# Nanobody variants against a bacterial MIP18 family-like domain-containing protein

Target, a bacterial MIP18 family-like domain-containing protein: MLSESEVYDALRGVEDPEAGMSIVDLGLVYGVDVTPTRIHVRMTMTSPACPVAPYIVEESVAAIRTAAPGVPDVDVELVWDPPWTPERMSAAARERFGWGGESV

Starting nanobody (numbered sequentially along the chain): AVQLQASGGGFVQPGGSLRLSCAASGFTGSILTTGWFRQAPGKEREFVSAIIVGSKSSYYADSVKGRFTISRDNSKNTVYLQMNSLRAEDTATYYCAAKVSESDRVDGQETYKYWGQGTQVTVSS

Predicted structure:
């Protein structure tokens, strides 16, 4: 059985194609729930109008299926509450984008 | 509020064709999966077809495979079901449904959060 930490590791391999960085570093992954039969990921996008959301979700499902091929139910769900903010990004991600002027 | 509008139903002879549309409005985010279900009088609602936006994968019930084609208009939030070679047993109310997730249960109607009103398809000789 994959741990939550191992699911996060798989998701780190998924990048936002517009930002060129990991969805984990962007702070898009809000939560991961793991059982022997199900992996449920709650994630968001930088805005509700994000045109790459379906791509990112599909890549996330694929990454988890690769890491946990025996789990029968992989469900990646988009959530919008709380809204994403730049403060959710890792420090490394913020330095790469130069967002220091708006973020803490 | 989220709305799904199913349309394009009607009366048709066996062997004929219809094209159903499912238009979505009021969503603040992305619909990730759209499915079609149908219910004939006295029967349980059953899966017909689904499309996953990200992978563009299409799924069909065995009873309609080869006759029905699901597609999506990328410029509109609209999904179509082209129904060819229609038979009397295709007579039903057709419902579109949507969810904001991608999961392995595309044919599980309980996994769909949003449902349209339905459109009637009648195939009669």

All structures and changes in binding described here were computed from predicted interfaces, and none was measured.

## CDR1 and position 104 of CDR3

Round 1 introduced G29Y in CDR1 and D104T in CDR3, and the predicted grip on the target tightened greatly. Binder Gly29 had only grazed target Pro48 and Trp80, whereas Tyr29 rested against Trp80. Binder Asp104 had formed a salt bridge with target Arg65, but also lay near the negative charge of Asp73. Thr104 instead packed against target Arg65 and Val74, kept a hydrogen bond to the Val74 backbone, and added one to the Pro72 backbone and a main-chain bond with Val74. Aromatic packing, extra hydrogen bonds and relief of repulsion may all have helped, although the two mutations were not separated. Both were carried forward.

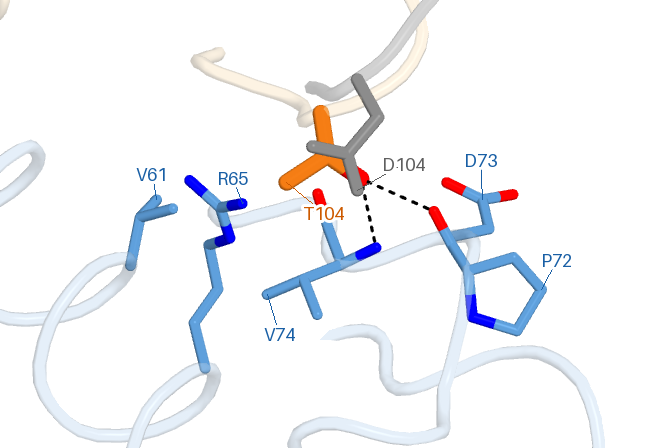
D104T beside target Arg65, Pro72, Asp73 and Val74, with the old side chain in gray, the new one in orange and target residues in blue. Only one of the repeated predictions is pictured each time, with dashes for its possible hydrogen bonds; the text counts only contacts that most of the models share.

Round 2 tested Y29L, and the variant was expected to bind far more weakly than the best design so far. Binder Tyr29 had lain against target Trp80, but with leucine the nanobody could not be placed reliably. A flat ring may suit this tryptophan-bearing loop better than a branched aliphatic group, though there were no new contacts to confirm this. Tyr29 stayed.

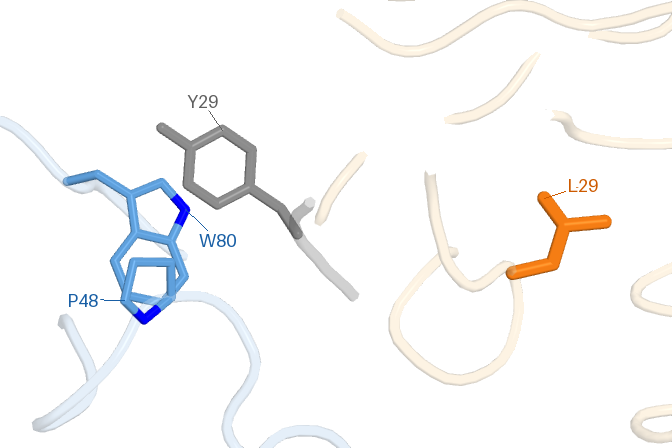
Y29L laid onto the earlier design's pose, with target Pro48 and Trp80.

When L32S was modeled in round 3, the complex was strongly destabilized. Binder Leu32, in CDR1, had spanned a hydrophobic patch formed by Pro54 and Val57 of the target's helix and Leu78 of its strand. The serine variant gave no trustworthy binding arrangement, plausibly because a small polar side chain could not cover that patch. Leu32 was retained.

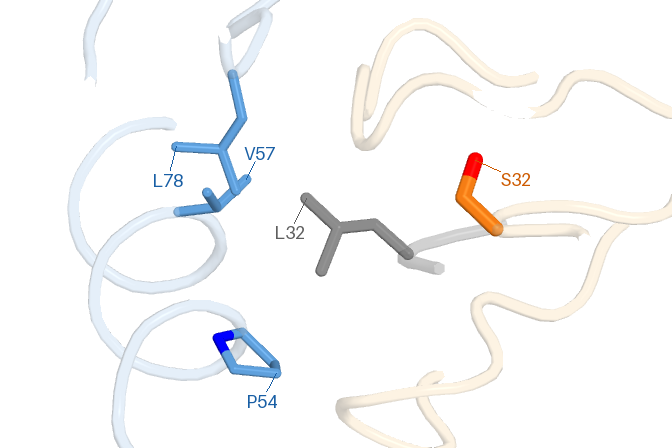
L32S with target Pro54, Val57 and Leu78.

## Around the target's strand and helix

Given S103H in round 4, the model expected diminished binding. In CDR3, binder Ser103 had both touched and hydrogen-bonded to target Asp75. His103 contacted Asp73 as well as Asp75 and moved its hydrogen bond to Asp73. The small hydroxyl group may have fitted this acidic stretch of strand better than a ring with wider reach. The mutation was dropped.

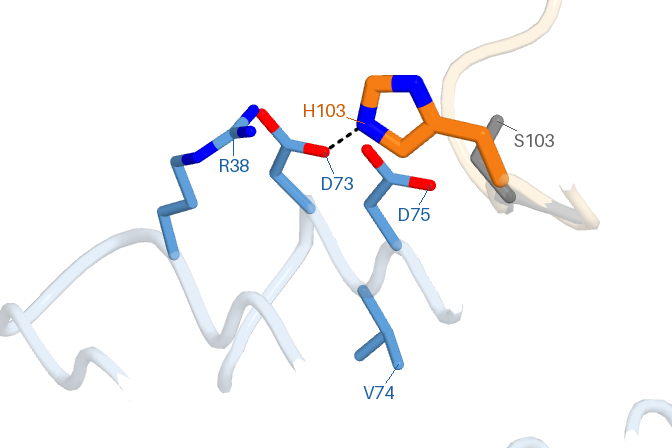
S103H with target Arg38, Asp73, Val74 and Asp75.

Round 5 combined S55K in CDR2 with K113R in CDR3, and in the modeled complex this variant bound less favorably than the best design so far. Binder Lys55 lay against target Glu58, as serine had, but brought a positive charge near target Arg65. Binder Arg113 preserved the salt bridge to target Glu77, while binder Val53 lost its contact with target Pro54. Repulsion and lost packing were plausible causes, but neither mutation was tested alone. Neither was kept.

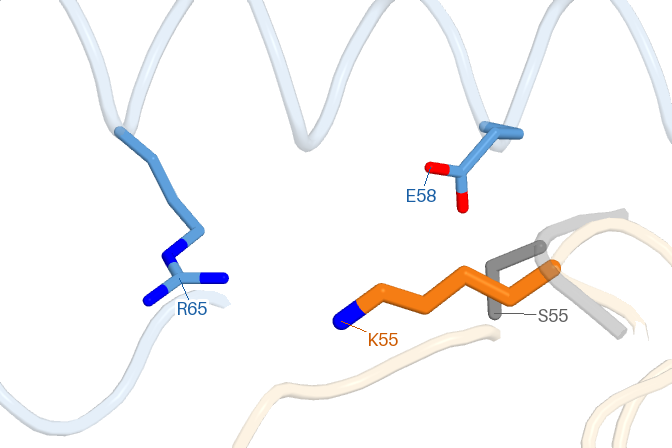
S55K with target Glu58 and Arg65.

In round 6, S30F and T104W probably left the binder holding the target far less tightly, according to the prediction. Binder Ser30 had only brushed target Cys50 and Ala53, while Thr104 had made several hydrogen bonds to the target backbone. No dependable pose emerged for the variant. Either large ring might have crowded its site, and tryptophan also lacked threonine's hydroxyl group. Both mutations were set aside.

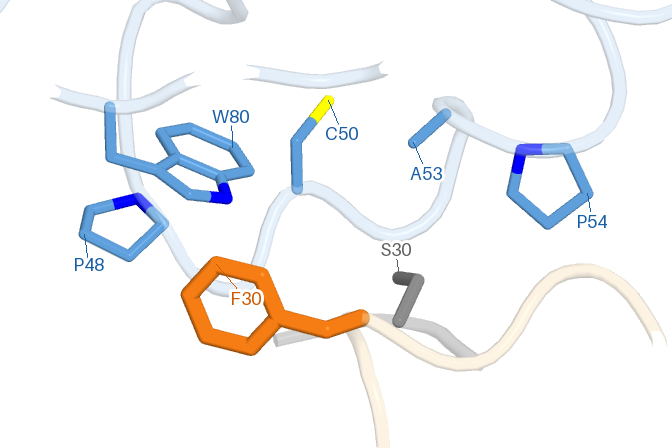
S30F laid onto the earlier design's pose, with target Pro48, Cys50, Ala53, Pro54 and Trp80.

## CDR3 along the target's strand

Round 7 introduced V100S and E102V, and the computed grip on the target tightened. Binder Glu102 had packed against target Glu58 and Val61, placing two negative charges close together. Val102 removed that pairing, kept both contacts and the main-chain hydrogen bond with target Val76, and also reached Val57. Binder Ser100 retained the main-chain bond with target Leu78 and added a side-chain bond to the same backbone. In CDR2, Ile52 took over from Ser55 in packing against target Glu58.

Valine favors extended strands and seemed well matched to the two target valines nearby, although the gain could be assigned only to the pair of mutations. Both were carried forward.

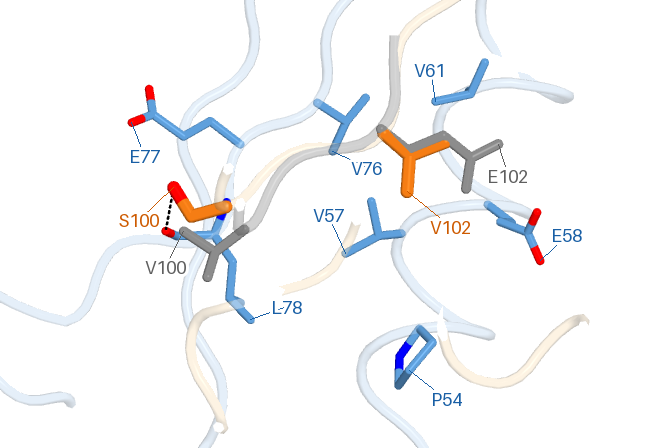
E102V and V100S with target Val57, Glu58, Val61, Val76 and Leu78.

The round 8 variant, carrying S55V and S101K, was expected to bind much more weakly than the best design so far. Binder Ser55 had hydrogen-bonded to target Glu58, and Ser101 to target Asp75. Their replacements touched those residues without bonding to them. Although Lys101 lay against the acidic Asp75 and Glu77, it also approached target Arg38, and binder Lys113 lost its salt bridge to Glu77. Binder Ser103 exchanged packing for a hydrogen bond with Asp75, apparently too little to offset the lost polar contacts and added repulsion. Both serines were restored.

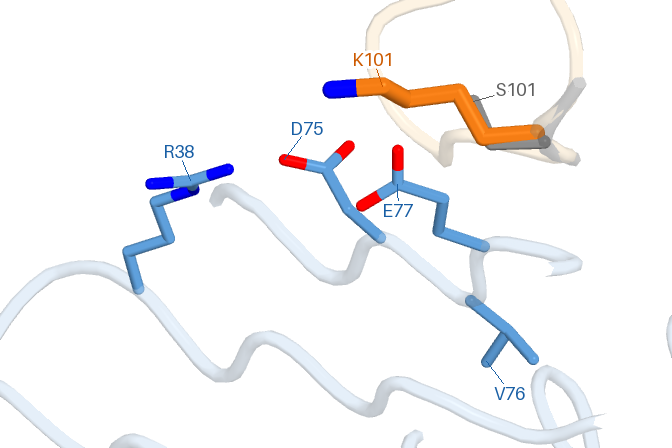
S101K with target Arg38, Asp75, Val76 and Glu77.

When V102N and S103N were modeled in round 9, the complex was severely destabilized. Binder Val102 had sat against target Val57, Glu58 and Val61, and Ser103 against Asp75, but the variant's position on the target was too uncertain to assign contacts. Asparagine is polar and a poor strand former, so two in succession may have disturbed both the packing and the backbone pairing. Neither was adopted.

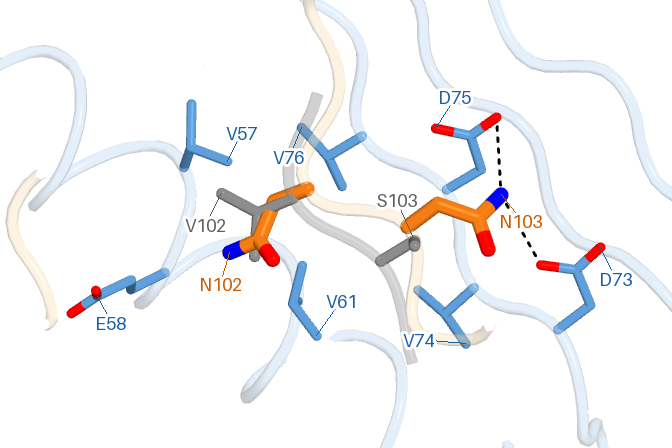
V102N and S103N with target Val57, Glu58, Val61, Asp75 and Val76.

With V102Y in round 10, the model anticipated weaker binding. Binder Tyr102 touched the same three helix residues as valine and kept the main-chain bond with target Val76. Elsewhere, however, binder Leu32 lost contact with target Pro54, and binder Ile52 with target Glu58. This suggested that the ring was accommodated at the expense of the neighboring loops. Val102 remained.

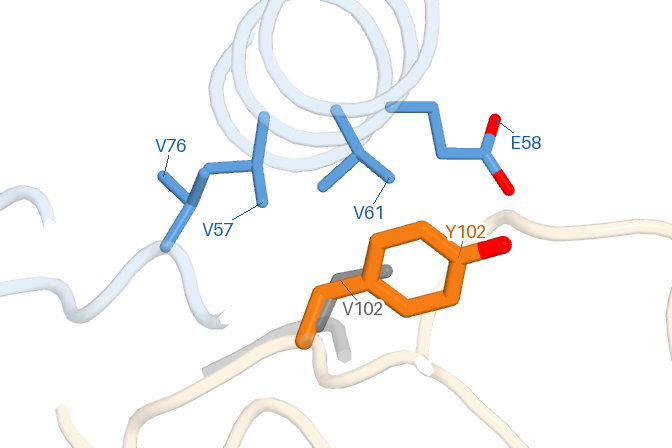
V102Y with target Val57, Glu58, Val61 and Val76.

In the modeled complex of round 11, the S100M variant bound about as favorably as the best design so far. Binder Met100 lost serine's side-chain hydrogen bond to target Leu78 but kept the main-chain one, and the backbone of binder Ser55 gained a bond to target Glu58. Position 100 thus appeared to act mainly through its backbone. Ser100 was left in place.

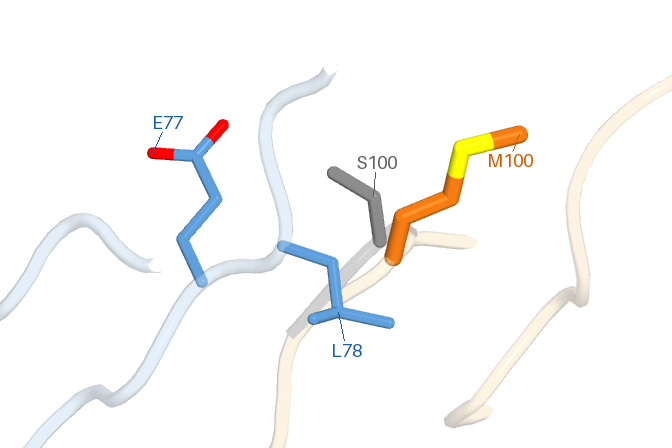
S100M with target Glu77 and Leu78.

## The helix face and adjoining loops

In round 12, L32F was predicted to leave the binder less tightly bound. Binder Phe32 kept leucine's contacts with target Pro54 and Leu78, but touched Ala53 in place of Val57. Together with the serine result, this suggested that the patch required a particular shape as well as hydrophobicity. Leu32 was kept.

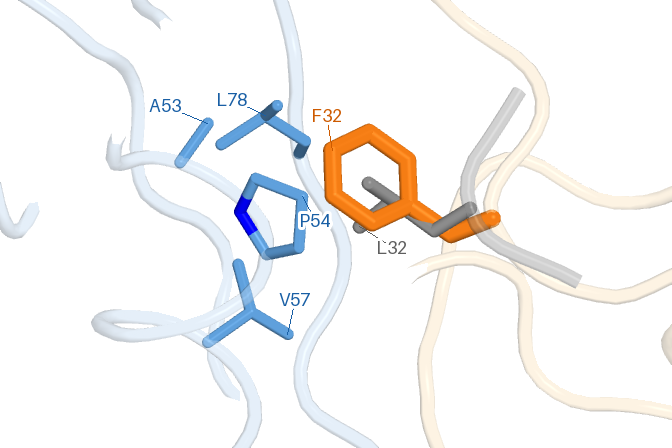
L32F with target Ala53, Pro54, Val57 and Leu78.

Round 13 placed I52Y in CDR2, and the modeled grip on the target tightened. Binder Tyr52 packed against target Glu58, as isoleucine had, while the backbones of binder Gly54 and Ser55 gained hydrogen bonds to that glutamate. The benefit may have been indirect, with tyrosine settling the loop so that its backbone amides faced the carboxylate. I52Y was carried forward.

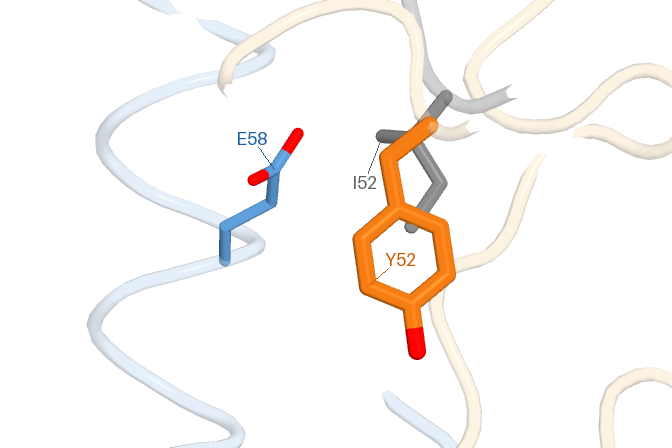
I52Y with target Glu58.

The T104R variant of round 14 was expected to bind far more weakly than the best design so far. Binder Arg104 kept the main-chain bond with target Val74 and packed against Arg65 and Val74. However, it replaced threonine's side-chain bonds to the Pro72 and Val74 backbones with one to Val71, and set its positive charge beside Arg65. Repulsion and the altered hydrogen bonding probably both contributed. Thr104 stayed.

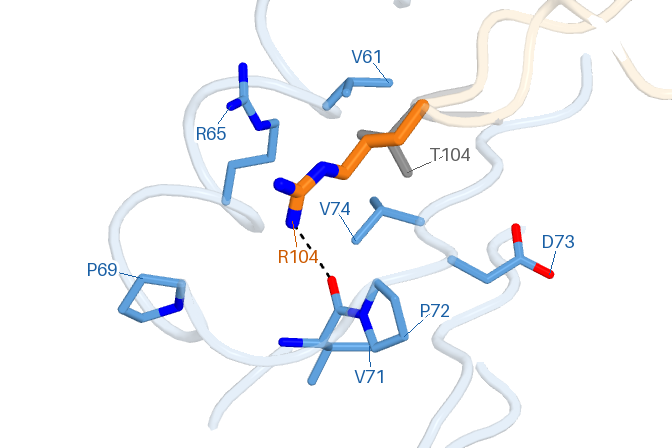
T104R with target Arg65, Val71, Pro72 and Val74.

When Y29D and V102T were modeled in round 15, the complex was destabilized. Binder Tyr29, by this stage resting on target Pro48 and Ala49, gave way to an aspartate that scarcely reached them. Binder Thr102, similar to valine in shape but more polar, kept the other contacts of that position while losing target Val57. Both sites lost nonpolar packing, and either could have caused the decline. The pair was discarded.

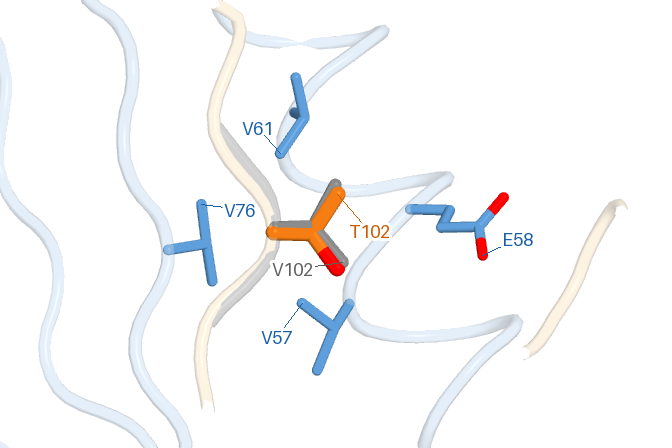
V102T with target Val57, Glu58, Val61 and Val76.

Given L32W and S55M in round 16, the model expected greatly diminished binding. Binder Trp32, like phenylalanine, traded target Val57 for Ala53. Binder Met55 spread over target Pro54, Val57 and Glu58 but lost serine's hydrogen bonds to Glu58. In CDR1, Phe27 came away from target Pro48 and Trp80, and Tyr29 from Ala49. The added bulk may have displaced this loop, and a new hydrogen bond from binder Ser103 to target Asp73 did not compensate. Neither mutation was retained.

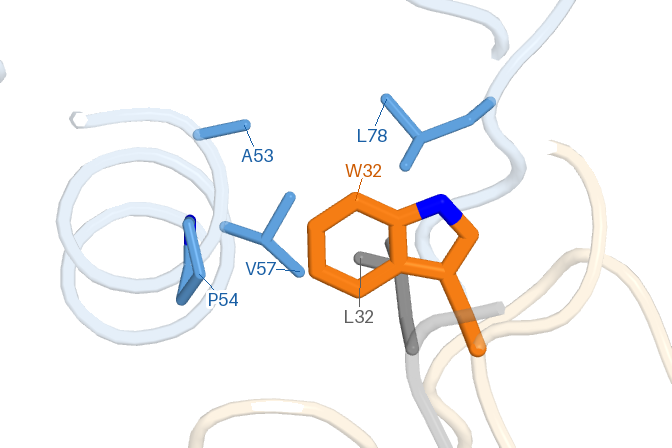
L32W with target Ala53, Pro54, Val57 and Leu78.

Round 17 paired F27H with V53P, and in the computed complex the variant bound less favorably than the best design so far. Binder Phe27 had rested against target Pro48 and Trp80, whereas His27 made no lasting contact. Binder Tyr29 shifted from target Ala49 to Trp80. Binder Pro53 kept valine's contact with target Pro54 and added Glu58, but that glutamate lost its packing with binder Tyr52 and its hydrogen bond from Gly54. The more polar ring in CDR1, proline's constraint on CDR2, or both may have been responsible. Both mutations were dropped.

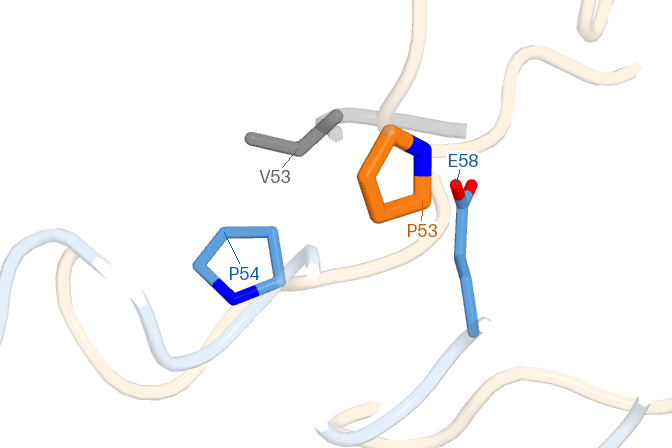
V53P with target Pro54 and Glu58.

## The interface as a whole

The best design overall was the round 13 variant, which carried G29Y, I52Y, V100S, E102V and D104T. It was predicted to bind far better than the starting nanobody, and its interface was modeled with confidence.

Final sequence: AVQLQASGGGFVQPGGSLRLSCAASGFTYSILTTGWFRQAPGKEREFVSAIYVGSKSSYYADSVKGRFTISRDNSKNTVYLQMNSLRAEDTATYYCAAKSSVSTRVDGQETYKYWGQGTQVTVSS

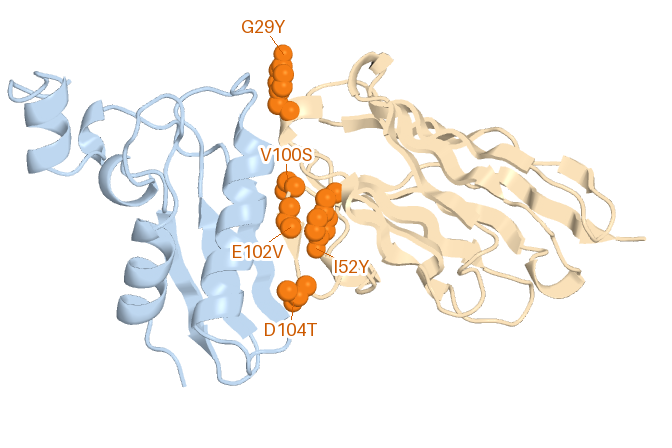
The whole final complex, with the target in pale blue, the binder in pale orange and side chains that differ from the start as orange spheres.

The predictions favored a CDR3 paired with the target's strand, through main-chain hydrogen bonds from binder positions 100, 102 and 104 to target Leu78, Val76 and Val74. Position 100 accepted serine or methionine. Position 102 did best with a compact, nonpolar valine facing target Val57 and Val61, and position 104 with a neutral threonine bonding to the target backbone. The favored design kept small serines at 101 and 103 beside target Asp75, and a salt bridge from Lys113 to target Glu77.

In CDR1, the predictions favored phenylalanine at 27 and tyrosine at 29 against the target loops bearing Pro48, Ala49 and Trp80, with leucine at 32 covering target Pro54, Val57 and Leu78. In CDR2, they favored Val53 on target Pro54, and Tyr52, Gly54 and Ser55 surrounding target Glu58 with packing and hydrogen bonds.

The features to avoid, by these predictions, were added positive charge near target Arg38 or Arg65, acidic side chains beside target Glu58 or Asp73, and polar or bulky aromatic residues at binder positions 32 and 102. Preferences drawn from paired mutations were less certain than those isolated by single mutations at positions 29, 32, 52, 102, 103 and 104.